# Editing a minibinder against a Nippostrongylus SCP domain protein

The target is an SCP domain-containing protein from Nippostrongylus brasiliensis.

Target sequence: MHSISLLCLLPVVAAYIRPPPCGVSYEEGEAYKAYAERVKYGLIASCNLFREAEKALWSGYSPDLENGIKYWVTKSTEYKGSPKFVTVLKQVMAEMPTSLDGRVKTYGCAYSLEYGANGKNTFHVGCLFSRRTYYYGRM

Starting minibinder: VRVIDDSNKIRARETQTGRLFLDVGDRAYPIPPVGAEPLRHIVETPNDRYLVEYDPETDELTVRRL

Every structure and every effect on binding described here is a computational prediction, not a measurement.

1. Q16→S is predicted to impair binding severely. In the starting design, this binder loop glutamine hydrogen bonds to the target's Y32 and the backbone of Y111, while resting against A110 and Y111. Serine is probably too short to span the same site, though the variant has no reliable pose to inspect. The starting design remains the running best.

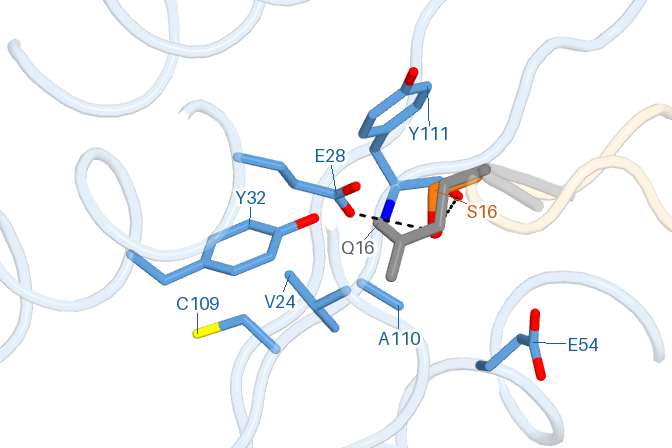
Q16→S near target Y32, A110 and Y111, with the old side chain in gray, the new one in orange and target residues in blue. The close-ups each come from a single predicted structure, whose polar contacts are dashed; only those that persist from model to model count as bonds in the text.

2. V3→T underperforms in silico and is dropped. The valine, on the binder's first strand, lies against target Y115. Threonine has nearly the same shape but trades a methyl for a hydroxyl, which suggests that this spot prefers a nonpolar surface. How the variant would dock is uncertain.

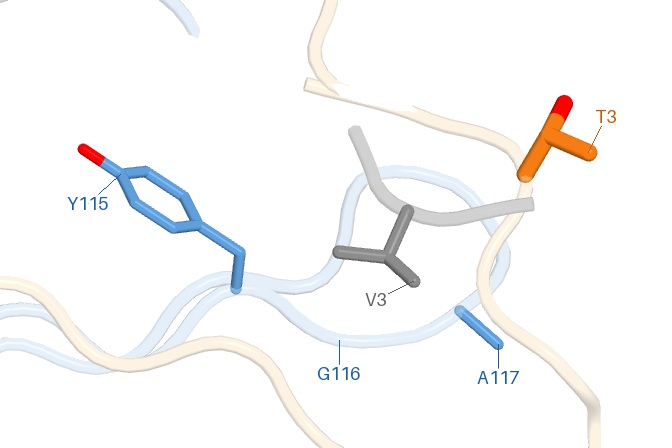
V3→T beside target Y115, G116 and A117.

3. With Q16→M, the design is expected to be a far weaker binder, and it cannot be placed on the target with confidence. Methionine has the reach that serine lacks, but no amide to bond with target Y32 and the Y111 backbone. Length alone does not seem to be enough, and glutamine stays.

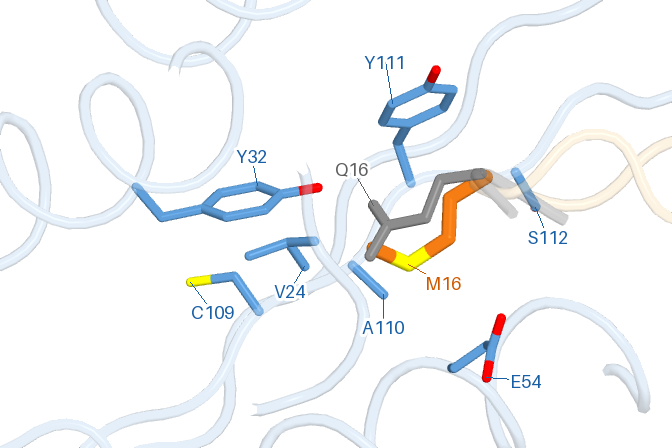
Q16→M, laid onto the earlier design's pose, near target Y32, A110 and Y111.

4. A12→Y is predicted to be harmful and is set aside. On the binder's second strand, A12 pairs backbone to backbone with target Y115 and also nestles against that residue. No dependable pose emerges for the variant, but a bulky ring here could crowd Y115 and disturb the strand pairing.

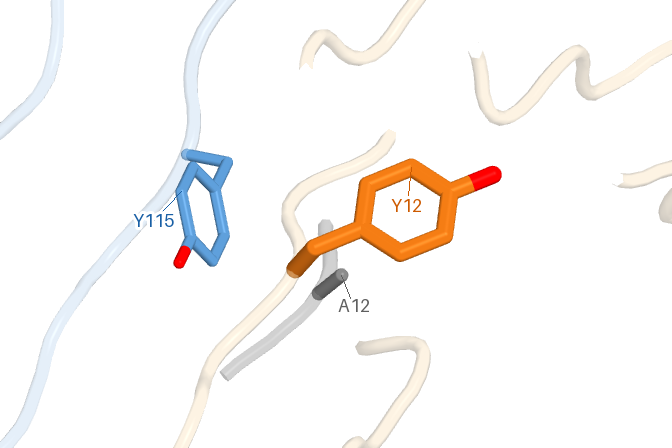
A12→Y next to target Y115.

5. R13→I is predicted to improve binding greatly and becomes the running best. The arginine, also on the second strand, leans on target W58 and hydrogen bonds to the backbone of target L57. Isoleucine gives up the bond and keeps the tryptophan contact. A compact hydrophobic side chain may suit that ring better than a flexible, charged one, and isoleucine's preference for strands may steady the segment that pairs with the target.

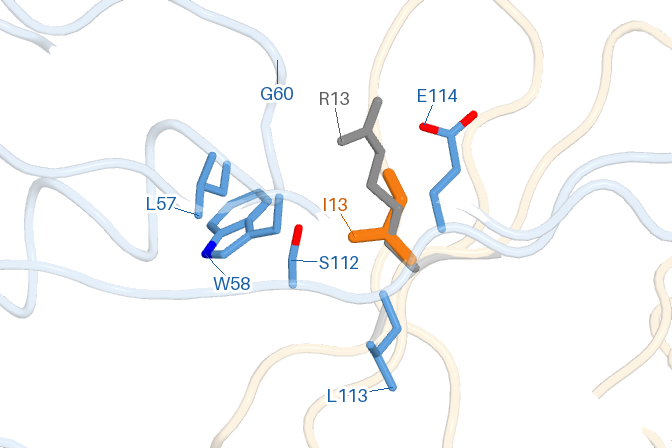
R13→I among target L57, W58, L113 and E114.

6. Adding D23→R gives a design predicted to bind more weakly, so the edit is not kept. The aspartate on the binder's third strand has no lasting contact with the target. Arginine reaches the backbone of target L57 and W58 with hydrogen bonds, and binder I13 picks up a contact with target E114. These added contacts do not explain the decline.

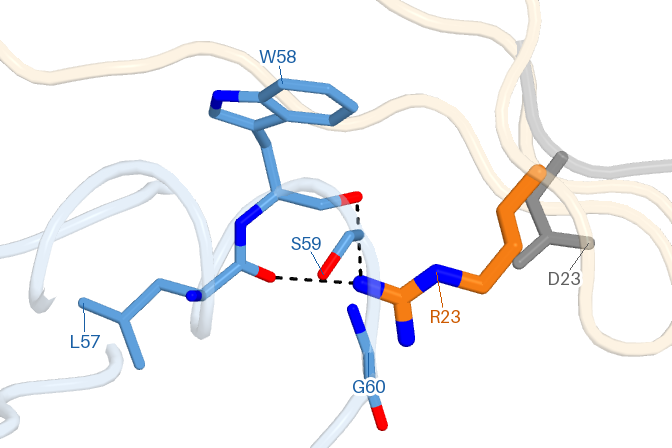
D23→R near target L57, W58, S59 and G60.

7. V3→I/Q16→L underperforms the running best in silico by a wide margin, and neither edit is retained. Isoleucine enlarges the side chain that meets target Y115, while leucine removes the amide that bonds to target Y32 and Y111. The pose is unresolved and the effects cannot be separated, although the earlier results at position 16 make leucine the likelier cause.

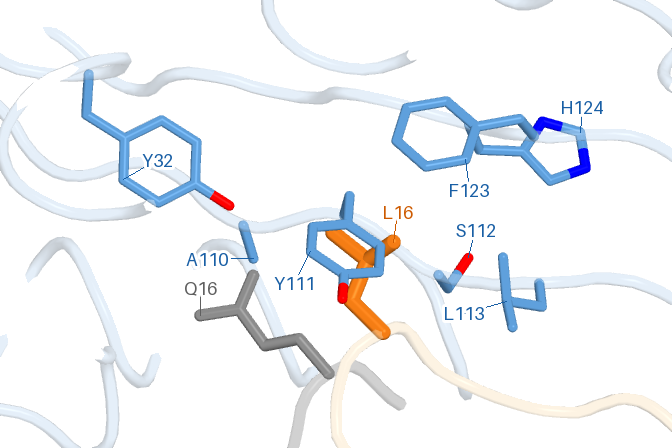
Q16→L, laid onto the earlier design's pose, with target Y32, A110 and Y111.

8. D5→L is predicted to be helpful and joins R13→I in the running best. The first-strand aspartate has no consistent partner on the target, whereas leucine settles against target G116. Meanwhile, binder V1 loses its packing against target Y115. Glycine leaves the backbone exposed, and a nonpolar side chain can plausibly cover it without the cost of stripping water from a charge.

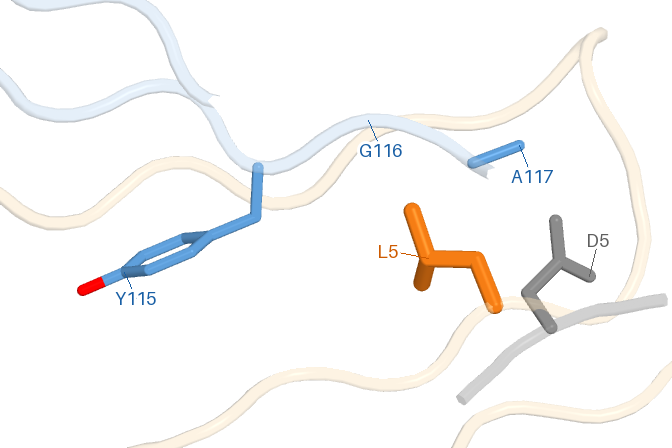
D5→L, with the old binder laid onto the new pose, near target Y115, G116 and A117.

9. T15→N/A28→L is predicted to impair binding sharply, and both edits are discarded. Binder T15, on the second strand, touches target E54 and W58, and binder A28, on the fourth, also meets W58. Asparagine may support the strand less well, or leucine may crowd the tryptophan. With simultaneous edits and no trustworthy pose, neither can be singled out.

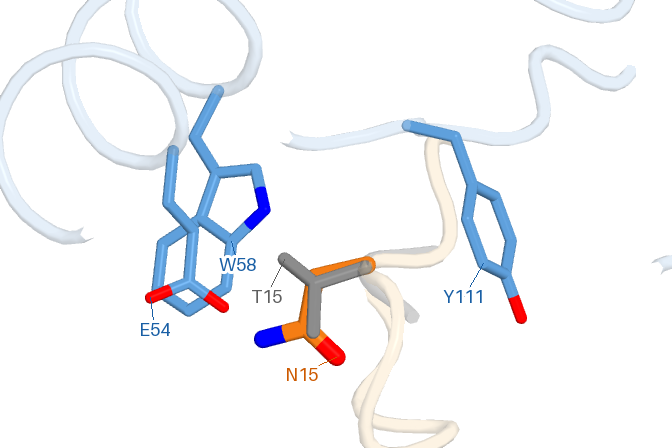
T15→N beside target E54, W58 and Y111.

10. V1→M/A12→V outperforms the running best in silico, and both edits carry forward. V1 only grazes target Y115, but the longer methionine lies against it. V12 preserves alanine's backbone hydrogen bond and packing with the same tyrosine, and binder I13 gains a contact with target E114. Fuller nonpolar cover around Y115 is a reasonable explanation, though the credit belongs to the pair.

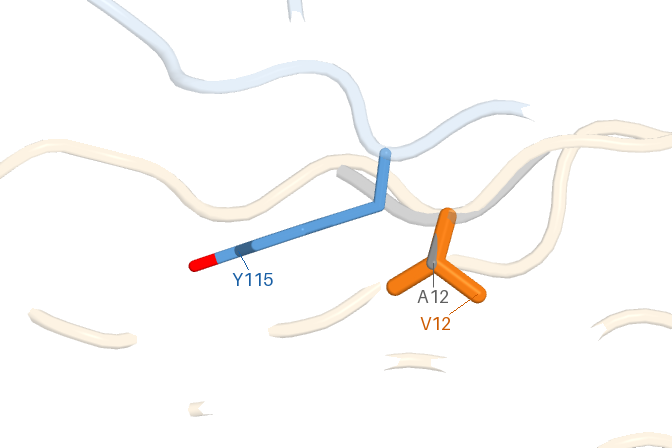
A12→V next to target Y115.

11. T17→S is predicted to be harmless but brings no clear gain, so threonine stays. Either residue in this binder loop hydrogen bonds to target E54, and serine adds a bond through its backbone. Neighboring binder Q16 shifts its packing away from target A110 and toward E28 and Y32. The hydroxyl common to serine and threonine may be all this position needs.

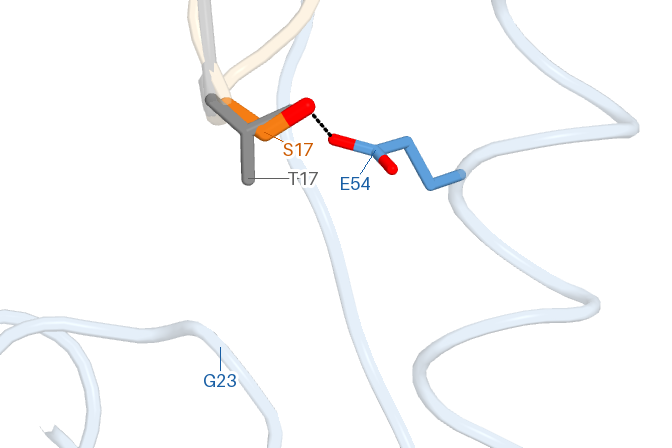
T17→S near target G23 and E54.

12. The V12→K variant is expected to be a much weaker binder and goes no further. It replaces the valine against target Y115 with a long, charged side chain, and its placement on the target is unclear. Taken with the tyrosine of round 4, this suggests that position 12 suits small nonpolar residues.

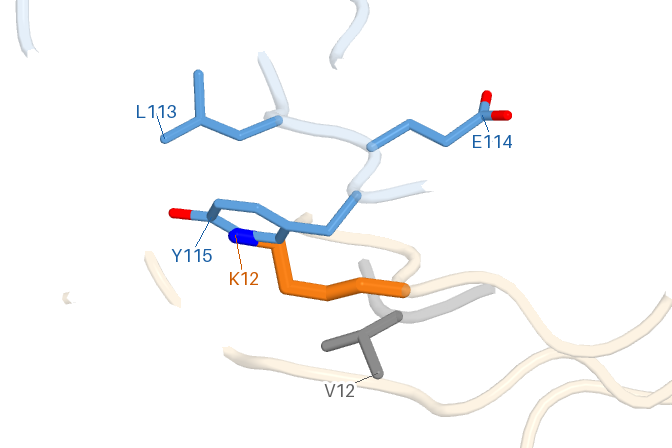
V12→K, laid onto the earlier design's pose, alongside target L113, E114 and Y115.

13. N8→E leaves predicted binding about the same and is not adopted. The binder's loop asparagine just brushes target A117, while glutamate rests on it and hydrogen bonds to target N118. These contacts sit at the rim of the site, where competition from water may leave a new bond with little value.

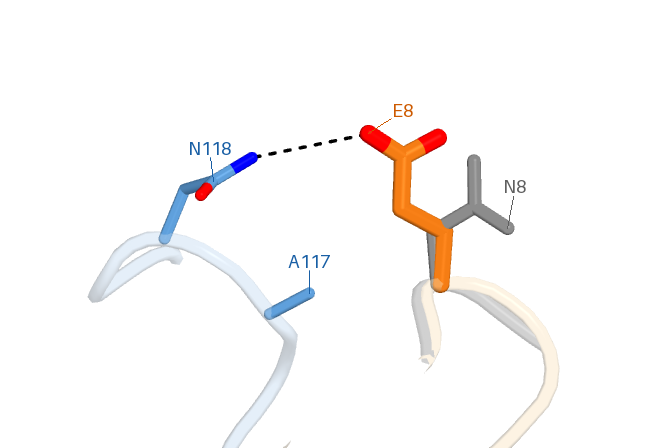
N8→E beside target A117 and N118.

14. Q16→K is predicted to be very harmful, leaving the running best unchanged. Lysine bonds to the backbone of target G23 and touches E28 and Y111, but gives up glutamine's hydrogen bonds to Y32 and Y111 and its contact with A110. Binder T15 and T17 also lose their bonds to target E54. Glutamine thus appears to help position the surrounding segment as well as making its own contacts.

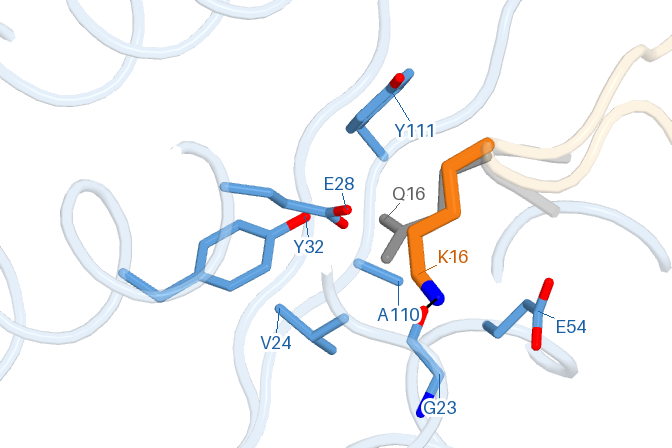
Q16→K among target G23, E28, Y32, E54 and Y111.

15. A28→V performs on a par with the running best in silico, and alanine is retained. Both side chains reach from the binder's fourth strand to target W58, although with valine, binder I13 loses touch with target E114. There seems to be room for a little more bulk here, but no reward for it.

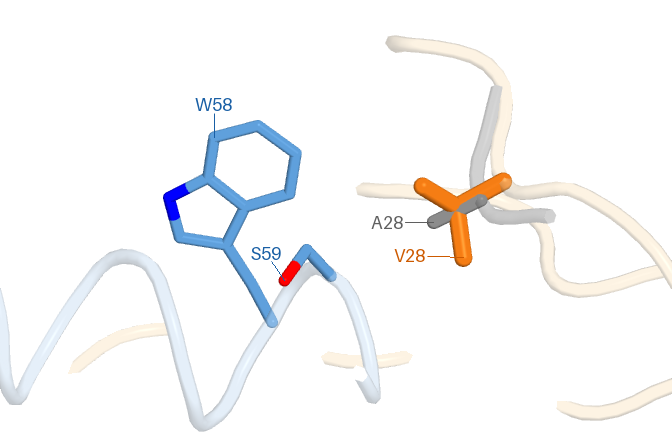
A28→V near target W58 and S59.

16. F21→G is predicted to make little difference, so the running best keeps phenylalanine. Its ring, on the third strand, sits against target W58, which glycine hardly reaches. Binder I13 also loses its W58 contact, while binder R19 comes to lie against the tryptophan. The arginine may partly compensate, but the contacts do not fully explain why so large a change is tolerated.

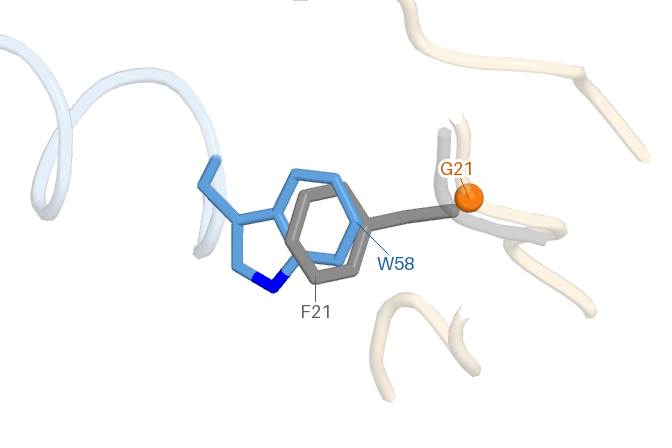
F21→G next to target W58.

17. With Q16→I, the design is predicted to bind far more weakly, and the edit is dropped. Isoleucine's branched hydrocarbon cannot reproduce glutamine's side-chain hydrogen bonds to target Y32 and the Y111 backbone. There is no convincing pose for the variant, but the result fits a site that needs both the reach and the polar tip of glutamine.

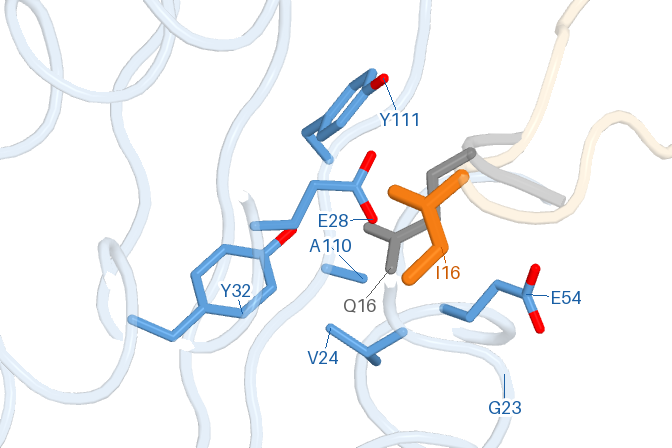
Q16→I near target Y32, A110 and Y111.

18. L5→R/E14→D underperforms heavily in silico and is not carried forward. Arginine only skims target G116 and A117, where leucine sat against G116. On the second strand, aspartate keeps glutamate's hydrogen bonds to target L113 and Y115. Elsewhere, binder R19 gains a salt bridge to target E54, but binder R11 stops packing against target E114 and binder Q16 loses its backbone pairing with target Y111. Either the loss of leucine or the shorter acid could be loosening the fit along the target strand.

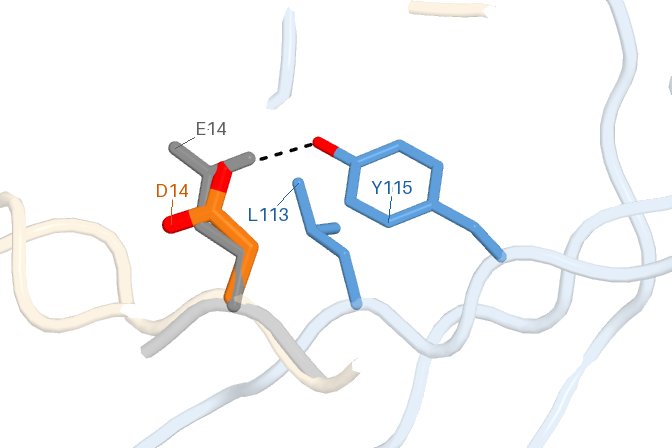
E14→D beside target L113 and Y115.

The best design overall is the one from round 10, which carries V1→M/D5→L/A12→V/R13→I. It is predicted to bind far more tightly than the start, and its interface is modelled with confidence.

Final sequence: MRVILDSNKIRVIETQTGRLFLDVGDRAYPIPPVGAEPLRHIVETPNDRYLVEYDPETDELTVRRL

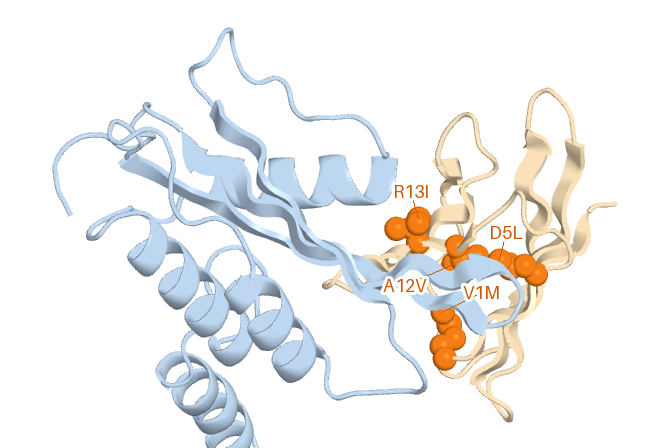
The final complex, with the target in pale blue, the binder in pale orange and the side chains that differ from the start as orange spheres.

The predictions favor a binder whose second strand and the loop after it run along the target's Y111 to Y115 strand, pairing backbones through binder positions 12, 14 and 16. The clearest preference is for glutamine at 16, with its hydrogen bonds to target Y32 and Y111. Serine, methionine, lysine and isoleucine are each predicted to be very harmful there, as is a double edit that includes leucine.

On either side of that strand, the predictions favor nonpolar side chains of suitable size. Isoleucine at binder position 13, against target W58, gives the largest predicted gain. Around target Y115 and G116, the preferred binder residues are valine at 3, leucine at 5, and methionine at 1 together with valine at 12. Binder E14 and T15 are sensible to keep, though they were changed only in double edits, and either threonine or serine at 17 can serve target E54.

The changes to avoid, by these predictions, are a bulky or charged residue at binder position 12, polar threonine at 3 and arginine at 23. Positions 8, 21 and 28 tolerate the single edits tried, and extra hydrogen bonds at the rim of the site do not by themselves improve predicted binding.